Engineer: The target is a bacterial YgiT-type zinc finger protein: MVTTFPKETFIPEKVTYTIEVDGKLIVIENVPARVCLETGEQLFSAETVERIQQLIRNKQKPARVMEVPVFEFA

The starting design is an antibody Fv: VH: QVQLVQSGAEVKKPGASVKVSCKASGYTFTKHNIHWVRQAPGQGLEWMGYINPRLGTTNYHQNFKDRVTMTRDTSISTAYMELSRLRSDDTAVYYCARPLAANSLIPLMSPWGQGTTVTVSS VL: DIVMSQSPSSLSASVGDRVTITCKSSQSLYDSDFDLDALAWYQQKPGKSPKLLIYWASSRLSGVPDRFSGSGSGTDFTLTISSLQPEDFATYYCQQYYDDATFGQGTKLEIK

Backbone model:
Amino acid sequence: MVTTFPKETFIPEKVTYTIEVDGKLIVIENVPARVCLETGEQLFSAETVERIQQLIRNKQKPARVMEVPVFEFA
Amino acid sequence: QVQLVQSGAEVKKPGASVKVSCKASGYTFTKHNIHWVRQAPGQGLEWMGYINPRLGTTNYHQNFKDRVTMTRDTSISTAYMELSRLRSDDTAVYYCARPLAANSLIPLMSPWGQGTTVTVSS
Amino acid sequence: DIVMSQSPSSLSASVGDRVTITCKSSQSLYDSDFDLDALAWYQQKPGKSPKLLIYWASSRLSGVPDRFSGSGSGTDFTLTISSLQPEDFATYYCQQYYDDATFGQGTKLEIK
Repeated sequence: MVTTFPKETFIPEKVTYTIEVDGKLIVIENVPARVCLETGEQLFSAETVERIQQLIRNKQKPARVMEVPVFEFA
Repeated sequence: QVQLVQSGAEVKKPGASVKVSCKASGYTFTKHNIHWVRQAPGQGLEWMGYINPRLGTTNYHQNFKDRVTMTRDTSISTAYMELSRLRSDDTAVYYCARPLAANSLIPLMSPWGQGTTVTVSS
Repeated sequence: DIVMSQSPSSLSASVGDRVTITCKSSQSLYDSDFDLDALAWYQQKPGKSPKLLIYWASSRLSGVPDRFSGSGSGTDFTLTISSLQPEDFATYYCQQYYDDATFGQGTKLEIK
């Protein structure tokens, strides 16, 4: 029986983070993360997580807004 | 394996436009931006901008903002760069390139396309 | 734009030599989110597209031989090849990614 452990390479990156809060999409750009090159997994520091939570909780004025089309499956 | 394959060489006259294609394979096309970089003969590399294939949004370098249009067709995993009002000093090899990491705004680029030679001559 | 200046513009060396290539930026590339410098090094052979070697000033991309090393911080950066191999004769570019992207003008490394 052979057990293999896939290689994971995490590099420092600036990513776009999207989250749904109260039915609204929020996009946060230039979020520091470490990203796995093999899987795309994102790791955020505690400081970064706290900052994201502050942006959401404080309902900070957005830098810009975009329209998102919504379709019915019919 | 991740690949970016570009359209073939073009010969154009001054004042014309050129549209170069870049077909991606081996990864989810919408998860990585596509950057465009050119290299004039005997010269270094010049970054032109990028497109976010998921959103269709673009960021152009100031030197190209008035003449470049970057688009994509997600149904065929293909990005496009169109440069209008061509001049002789637009003669260059045009590369597309992908950032290493998914969802990255950082232009650490691997892999690159093979390049498309555009020659502008009267 | 952040201007990237490389030196020398060209050099000749023999297989087995140790060479250094320098790159200076017009402003600091230090990123306080990571305590790292936003600088990459690429290799380009004639007729080929660039290949990424080094990112964040000193990290080697997987598959890049350990004879390639990057160092420096702030505005001053160095690529070192500790023992040149025949396949290392190429043009080398530094690139900043602190604000968009700009490349150095390149350093052509030729066989002596």

How does it sit?

Analyst: All structures and binding effects here come from computation, with nothing measured. H: and L: mark the heavy and light chains, target residues have no prefix, and numbering runs sequentially along each chain.

The antibody lies mainly against the target's strands. In CDR-H3, H:Asn103 and H:Leu105 pair backbone to backbone with Thr16 and Lys14. In CDR-L1, L:Asp31 and L:Asp33 form salt bridges with Lys14, while L:Phe34 covers the surface around Pro12 and Pro32.

Engineer: What does L:tyrosine 55 to asparagine do?

Analyst: Computed binding goes down. This framework tyrosine rests against Ile11, and the mutant has no reliably predicted pose. A small polar amide probably covers that hydrophobic side chain less well than a ring.

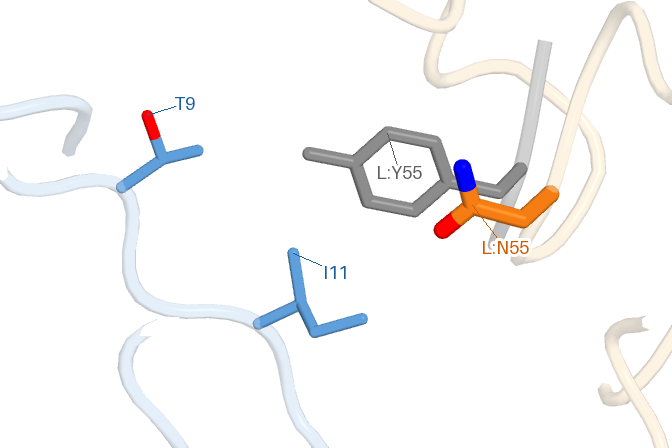
L:tyrosine 55 to asparagine near Thr9 and Ile11, with the old side chain gray, the new one orange and target residues blue. Each close-up shows one of several predicted models, with close polar atoms joined by dashes; a bond that most other predictions lack is treated as absent in the text.

Engineer: And L:aspartate 100 to glycine?

Analyst: Predicted binding is about the same, so the parent sequence stays. Neither residue at this CDR-L3 position keeps in touch with the target. Elsewhere, the backbone hydrogen bond between H:Asn103 and Thr16 disappears, at no evident cost.

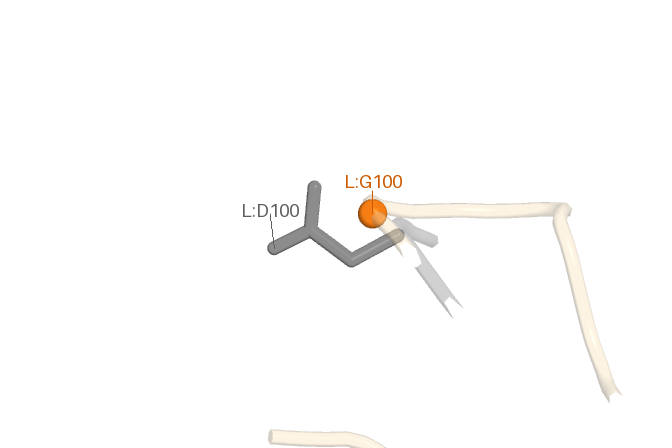
L:aspartate 100 to glycine, with no target residue near enough to draw.

Engineer: What about H:isoleucine 106 to phenylalanine with L:aspartate 31 to serine?

Analyst: Predicted binding is weaker. In the parent sequence, H:Ile106 of CDR-H3 lies against Glu13 and Lys14, and L:Asp31 pairs with that lysine's charge. The mutant cannot be placed with confidence. Crowding by the ring or loss of the salt bridge could be responsible, but their effects aren't separated.

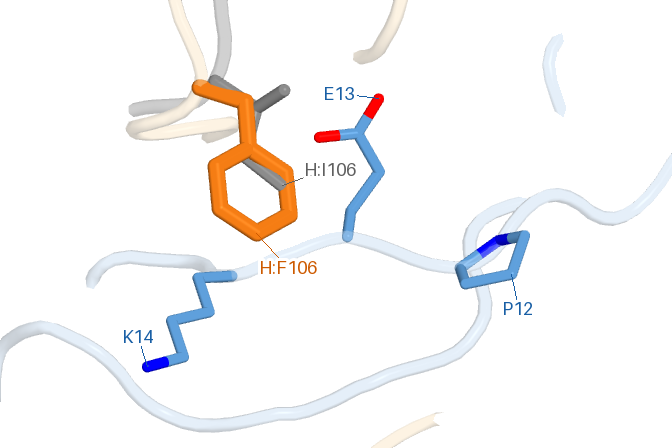
H:isoleucine 106 to phenylalanine beside Pro12, Glu13 and Lys14.

Engineer: How about H:leucine 100 to isoleucine with L:phenylalanine 34 to tryptophan?

Analyst: Computed binding goes up, and this becomes the parent sequence. H:Ile100 in CDR-H3 keeps the contact with Ile11 and also reaches Leu37. L:Trp34 still covers Pro12, Pro32 and Ala33, trading packing against Glu13 and Lys14 for contact with Arg34 and a hydrogen bond to the Glu13 backbone. H:Arg54 also gains a hydrogen bond to Thr18. This mutant alone can't apportion the credit.

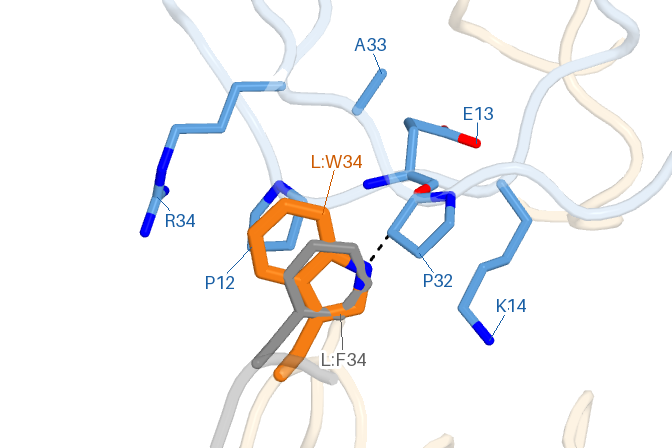
L:phenylalanine 34 to tryptophan among Pro12, Glu13, Pro32, Ala33 and Arg34.

Engineer: What happens on reverting L:tryptophan 34 to phenylalanine?

Analyst: That weakens predicted binding, so tryptophan stays. Phenylalanine recovers its earlier packing but loses Arg34 and the bond to the Glu13 backbone. This isolates a contribution from tryptophan, plausibly because its indole combines a broad face with a hydrogen bond donor.

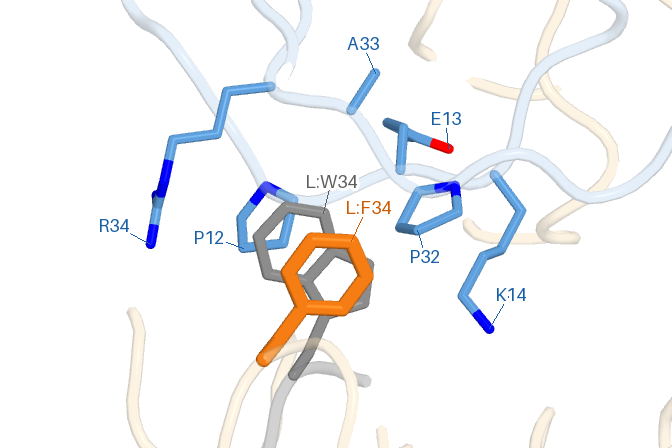
L:tryptophan 34 to phenylalanine among Pro12, Glu13, Lys14, Pro32 and Arg34.

Engineer: And H:isoleucine 106 to leucine?

Analyst: Predicted binding is stronger, and leucine is carried forward. Both isomers lie against Glu13 and Lys14, so their own contacts don't explain the gain. H:Asn103 now touches Val15, which may mean the different branching lets the loop settle better.

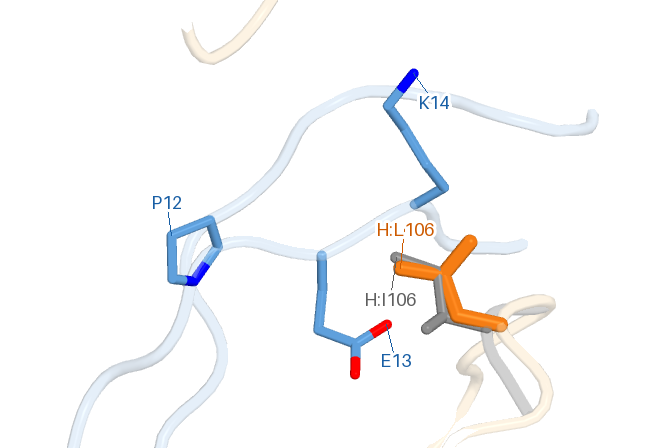
H:isoleucine 106 to leucine beside Pro12, Glu13 and Lys14.

Engineer: What comes of L:tyrosine 55 to valine?

Analyst: Computed binding drops sharply, and no dependable pose emerges. Valine is hydrophobic but short. Taken with the asparagine mutant, this suggests that covering Ile11 takes the reach or flat surface of the tyrosine.

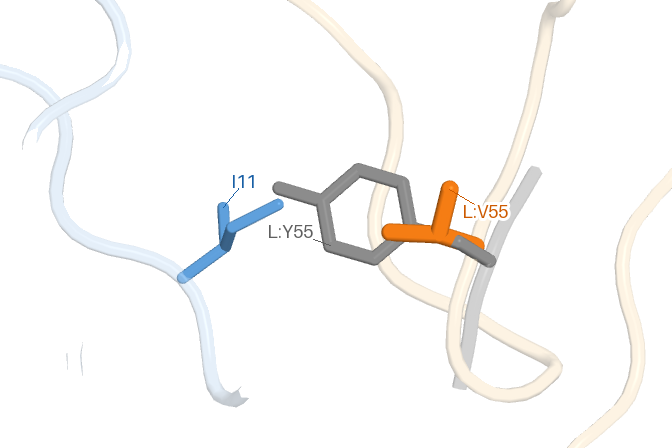
L:tyrosine 55 to valine next to Ile11.

Engineer: What about H:leucine 105 to aspartate?

Analyst: Computed binding rises, giving a new parent sequence. Leucine touches Val15, Glu29 and Asn30. Aspartate gives up Glu29, keeps the backbone pairing with Lys14, and adds hydrogen bonds to the Thr16 side chain and the backbones of Thr16 and Asn30. Nearby, H:Asn103 gains contacts with Thr16 and Gln42. These strands seem to offer polar groups that a hydrocarbon side chain cannot satisfy.

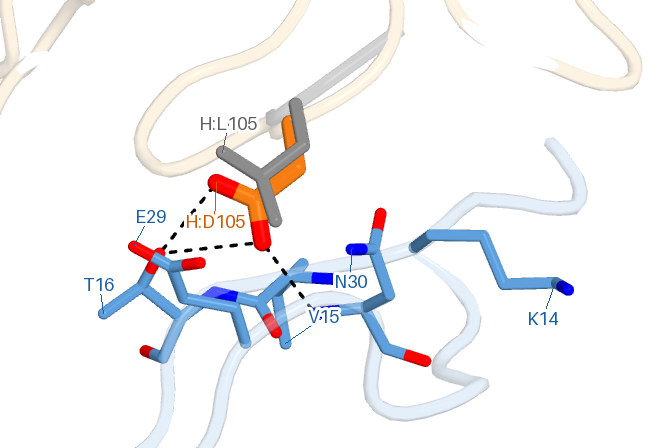
H:leucine 105 to aspartate among Lys14, Val15, Thr16, Glu29 and Asn30.

Engineer: And H:isoleucine 100 to aspartate?

Analyst: Predicted binding is far weaker, and the mutant's placement is uncertain. Isoleucine sits against Ile11 and Leu37, where a carboxylate would probably have to shed water without finding a polar partner.

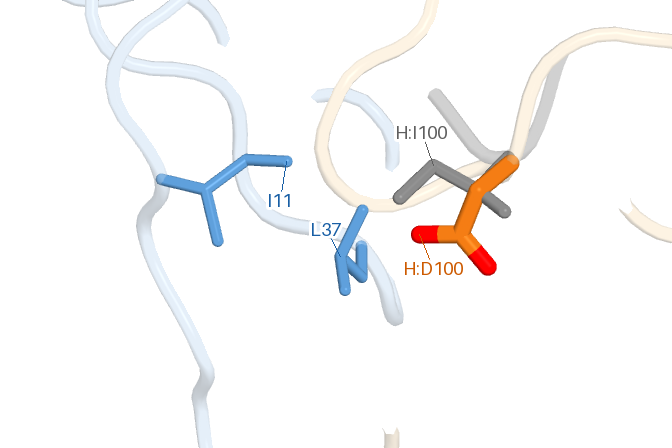
H:isoleucine 100 to aspartate, overlaid on the earlier design's pose near Ile11 and Leu37.

Engineer: How does H:leucine 106 to glutamate fare with L:tryptophan 34 to tyrosine?

Analyst: Computed binding goes down steeply. H:Glu106 bonds to the Lys14 backbone, but puts a negative charge beside Glu13, where leucine offers neutral packing. L:Tyr34 bonds to the backbones of Glu13 and Ala33 but loses Arg34. Charge repulsion is a plausible cause, though neither mutation is tested alone.

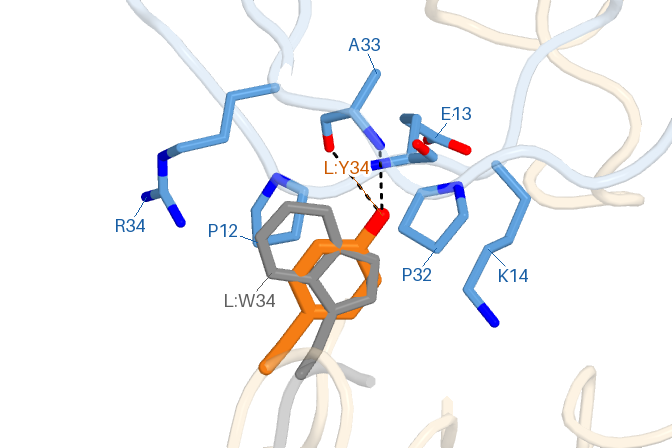
L:tryptophan 34 to tyrosine among Pro12, Glu13, Pro32, Ala33 and Arg34.

Engineer: What does H:asparagine 103 to histidine do?

Analyst: Predicted binding hardly changes, and asparagine stays. Histidine keeps the backbone pairing with Thr16 but loses the other contacts with Val15, Thr16 and Gln42. Either those add little, or a new hydrogen bond between L:Ser62 and Lys7 compensates.

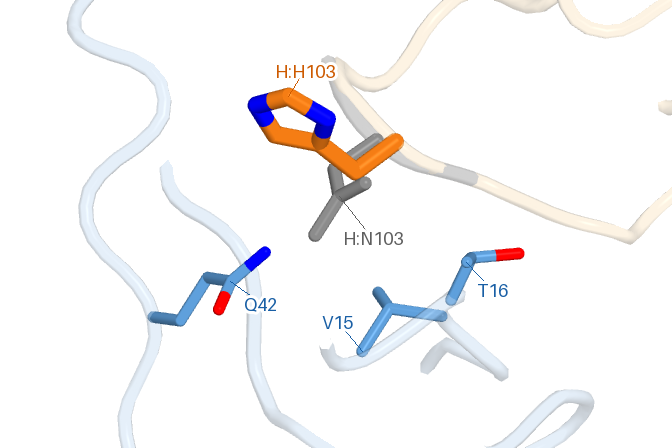
H:asparagine 103 to histidine near Val15, Thr16 and Gln42.

Engineer: And L:aspartate 33 to phenylalanine?

Analyst: Predicted binding is much weaker, with no trustworthy pose. In the parent sequence, this aspartate touches Pro32 and forms salt bridges with Lys14 and Arg51, the latter on a helix. A bulky neutral ring cannot pair with those charges, which likely explains the loss.

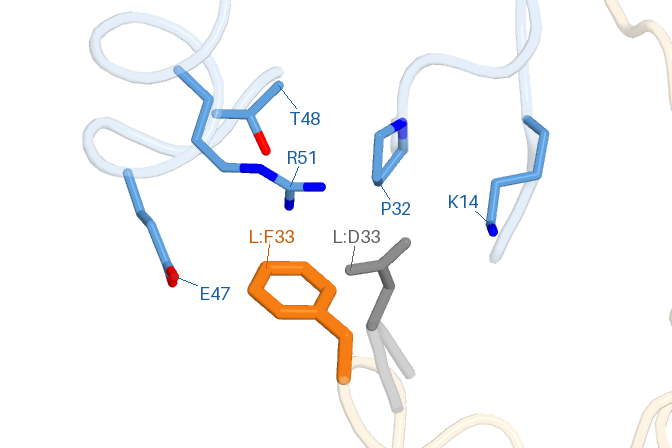
L:aspartate 33 to phenylalanine, overlaid on the earlier design's pose near Lys14, Pro32 and Arg51.

Engineer: What about H:asparagine 103 to leucine with L:tryptophan 34 to histidine?

Analyst: Computed binding falls. H:Leu103 retains only the backbone pairing with Thr16. L:His34 keeps Pro12 and the Glu13 backbone bond, but no longer covers Pro32, Ala33 or Arg34. The smaller ring may be the problem, although the leucine could also contribute.

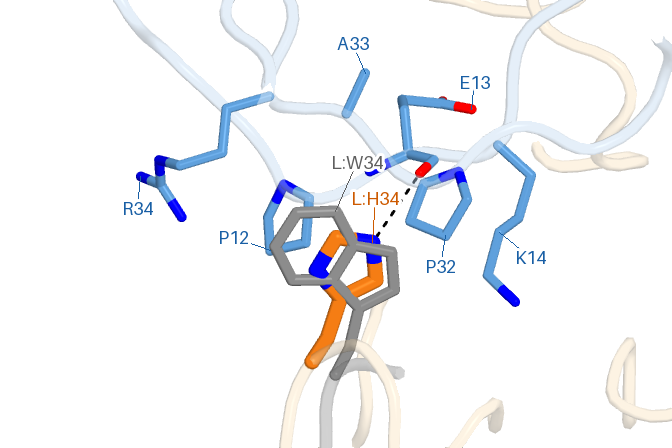
L:tryptophan 34 to histidine among Pro12, Glu13, Pro32, Ala33 and Arg34.

Engineer: And H:aspartate 105 to isoleucine with H:leucine 106 to threonine?

Analyst: The pair gives weaker predicted binding. H:Ile105 holds the Lys14 backbone pairing but loses the hydrogen bonds to Thr16 and Asn30. H:Thr106 replaces packing with hydrogen bonds to Glu13 and the Lys14 backbone. The bridge from L:Asp33 to Arg51 also goes, as does the packing of H:Asn103 against Thr16. Either mutation could be responsible.

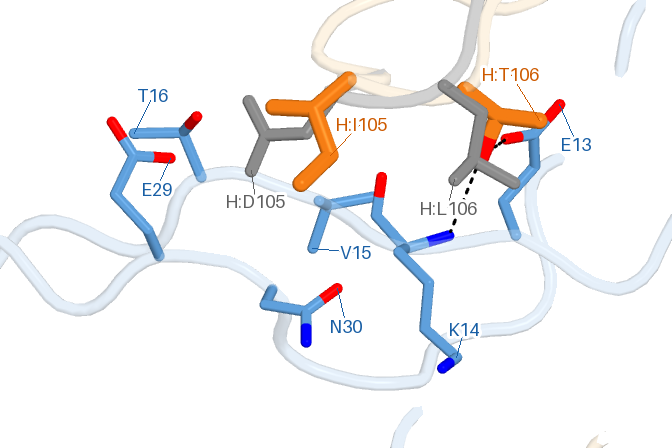
H:aspartate 105 to isoleucine and H:leucine 106 to threonine near Glu13, Lys14, Thr16 and Asn30.

Engineer: How about H:aspartate 105 to asparagine?

Analyst: Computed binding stays about level, so aspartate remains. Asparagine preserves the Lys14 pairing and hydrogen bonds to the Thr16 side chain and Asn30 backbone. That suggests hydrogen bonding matters more here than charge.

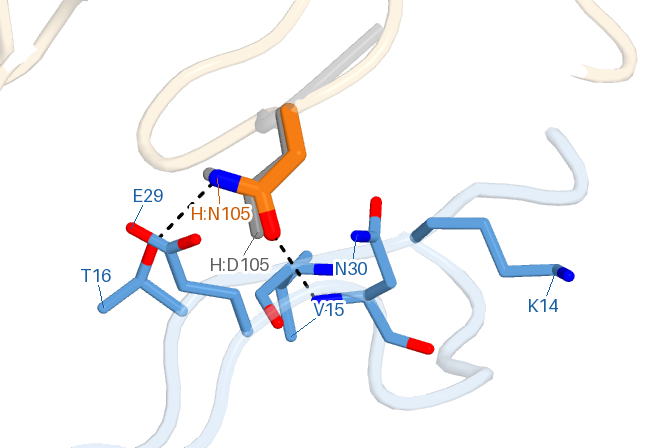
H:aspartate 105 to asparagine among Lys14, Val15, Thr16 and Asn30.

Engineer: Which design comes out best overall?

Analyst: This one: VH: QVQLVQSGAEVKKPGASVKVSCKASGYTFTKHNIHWVRQAPGQGLEWMGYINPRLGTTNYHQNFKDRVTMTRDTSISTAYMELSRLRSDDTAVYYCARPIAANSDLPLMSPWGQGTTVTVSS VL: DIVMSQSPSSLSASVGDRVTITCKSSQSLYDSDWDLDALAWYQQKPGKSPKLLIYWASSRLSGVPDRFSGSGSGTDFTLTISSLQPEDFATYYCQQYYDDATFGQGTKLEIK

It carries H:leucine 100 to isoleucine, H:leucine 105 to aspartate, H:isoleucine 106 to leucine and L:phenylalanine 34 to tryptophan. Its predicted binding is far stronger than the starting design's, and its interface is modelled with confidence.

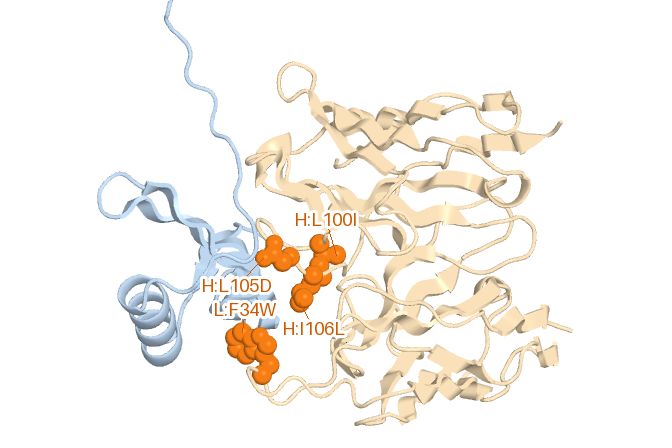
The whole final complex, with the target pale blue, the binder pale orange and side chains that differ from the start as orange spheres.

Engineer: So what does this target want from a binder?

Analyst: The predictions favor hydrophobic cover for Ile11 and Leu37 from H:Ile100, with the ring of L:Tyr55 also against Ile11. They favor tryptophan at L:34, spanning Pro12 and Pro32 to Arg34 while bonding to the Glu13 backbone, and acidic residues facing Lys14 and Arg51, most clearly L:Asp33. Along the strand, they prefer aspartate or asparagine at H:105 and leucine at H:106, while H:103 tolerates histidine.

They argue against shrinking L:Tyr55, putting an acid at H:100 or swapping L:Asp33 for a hydrophobic ring. Less certainly, since the evidence comes from paired mutations, they also disfavor a negative charge beside Glu13 and a small ring such as histidine at L:34.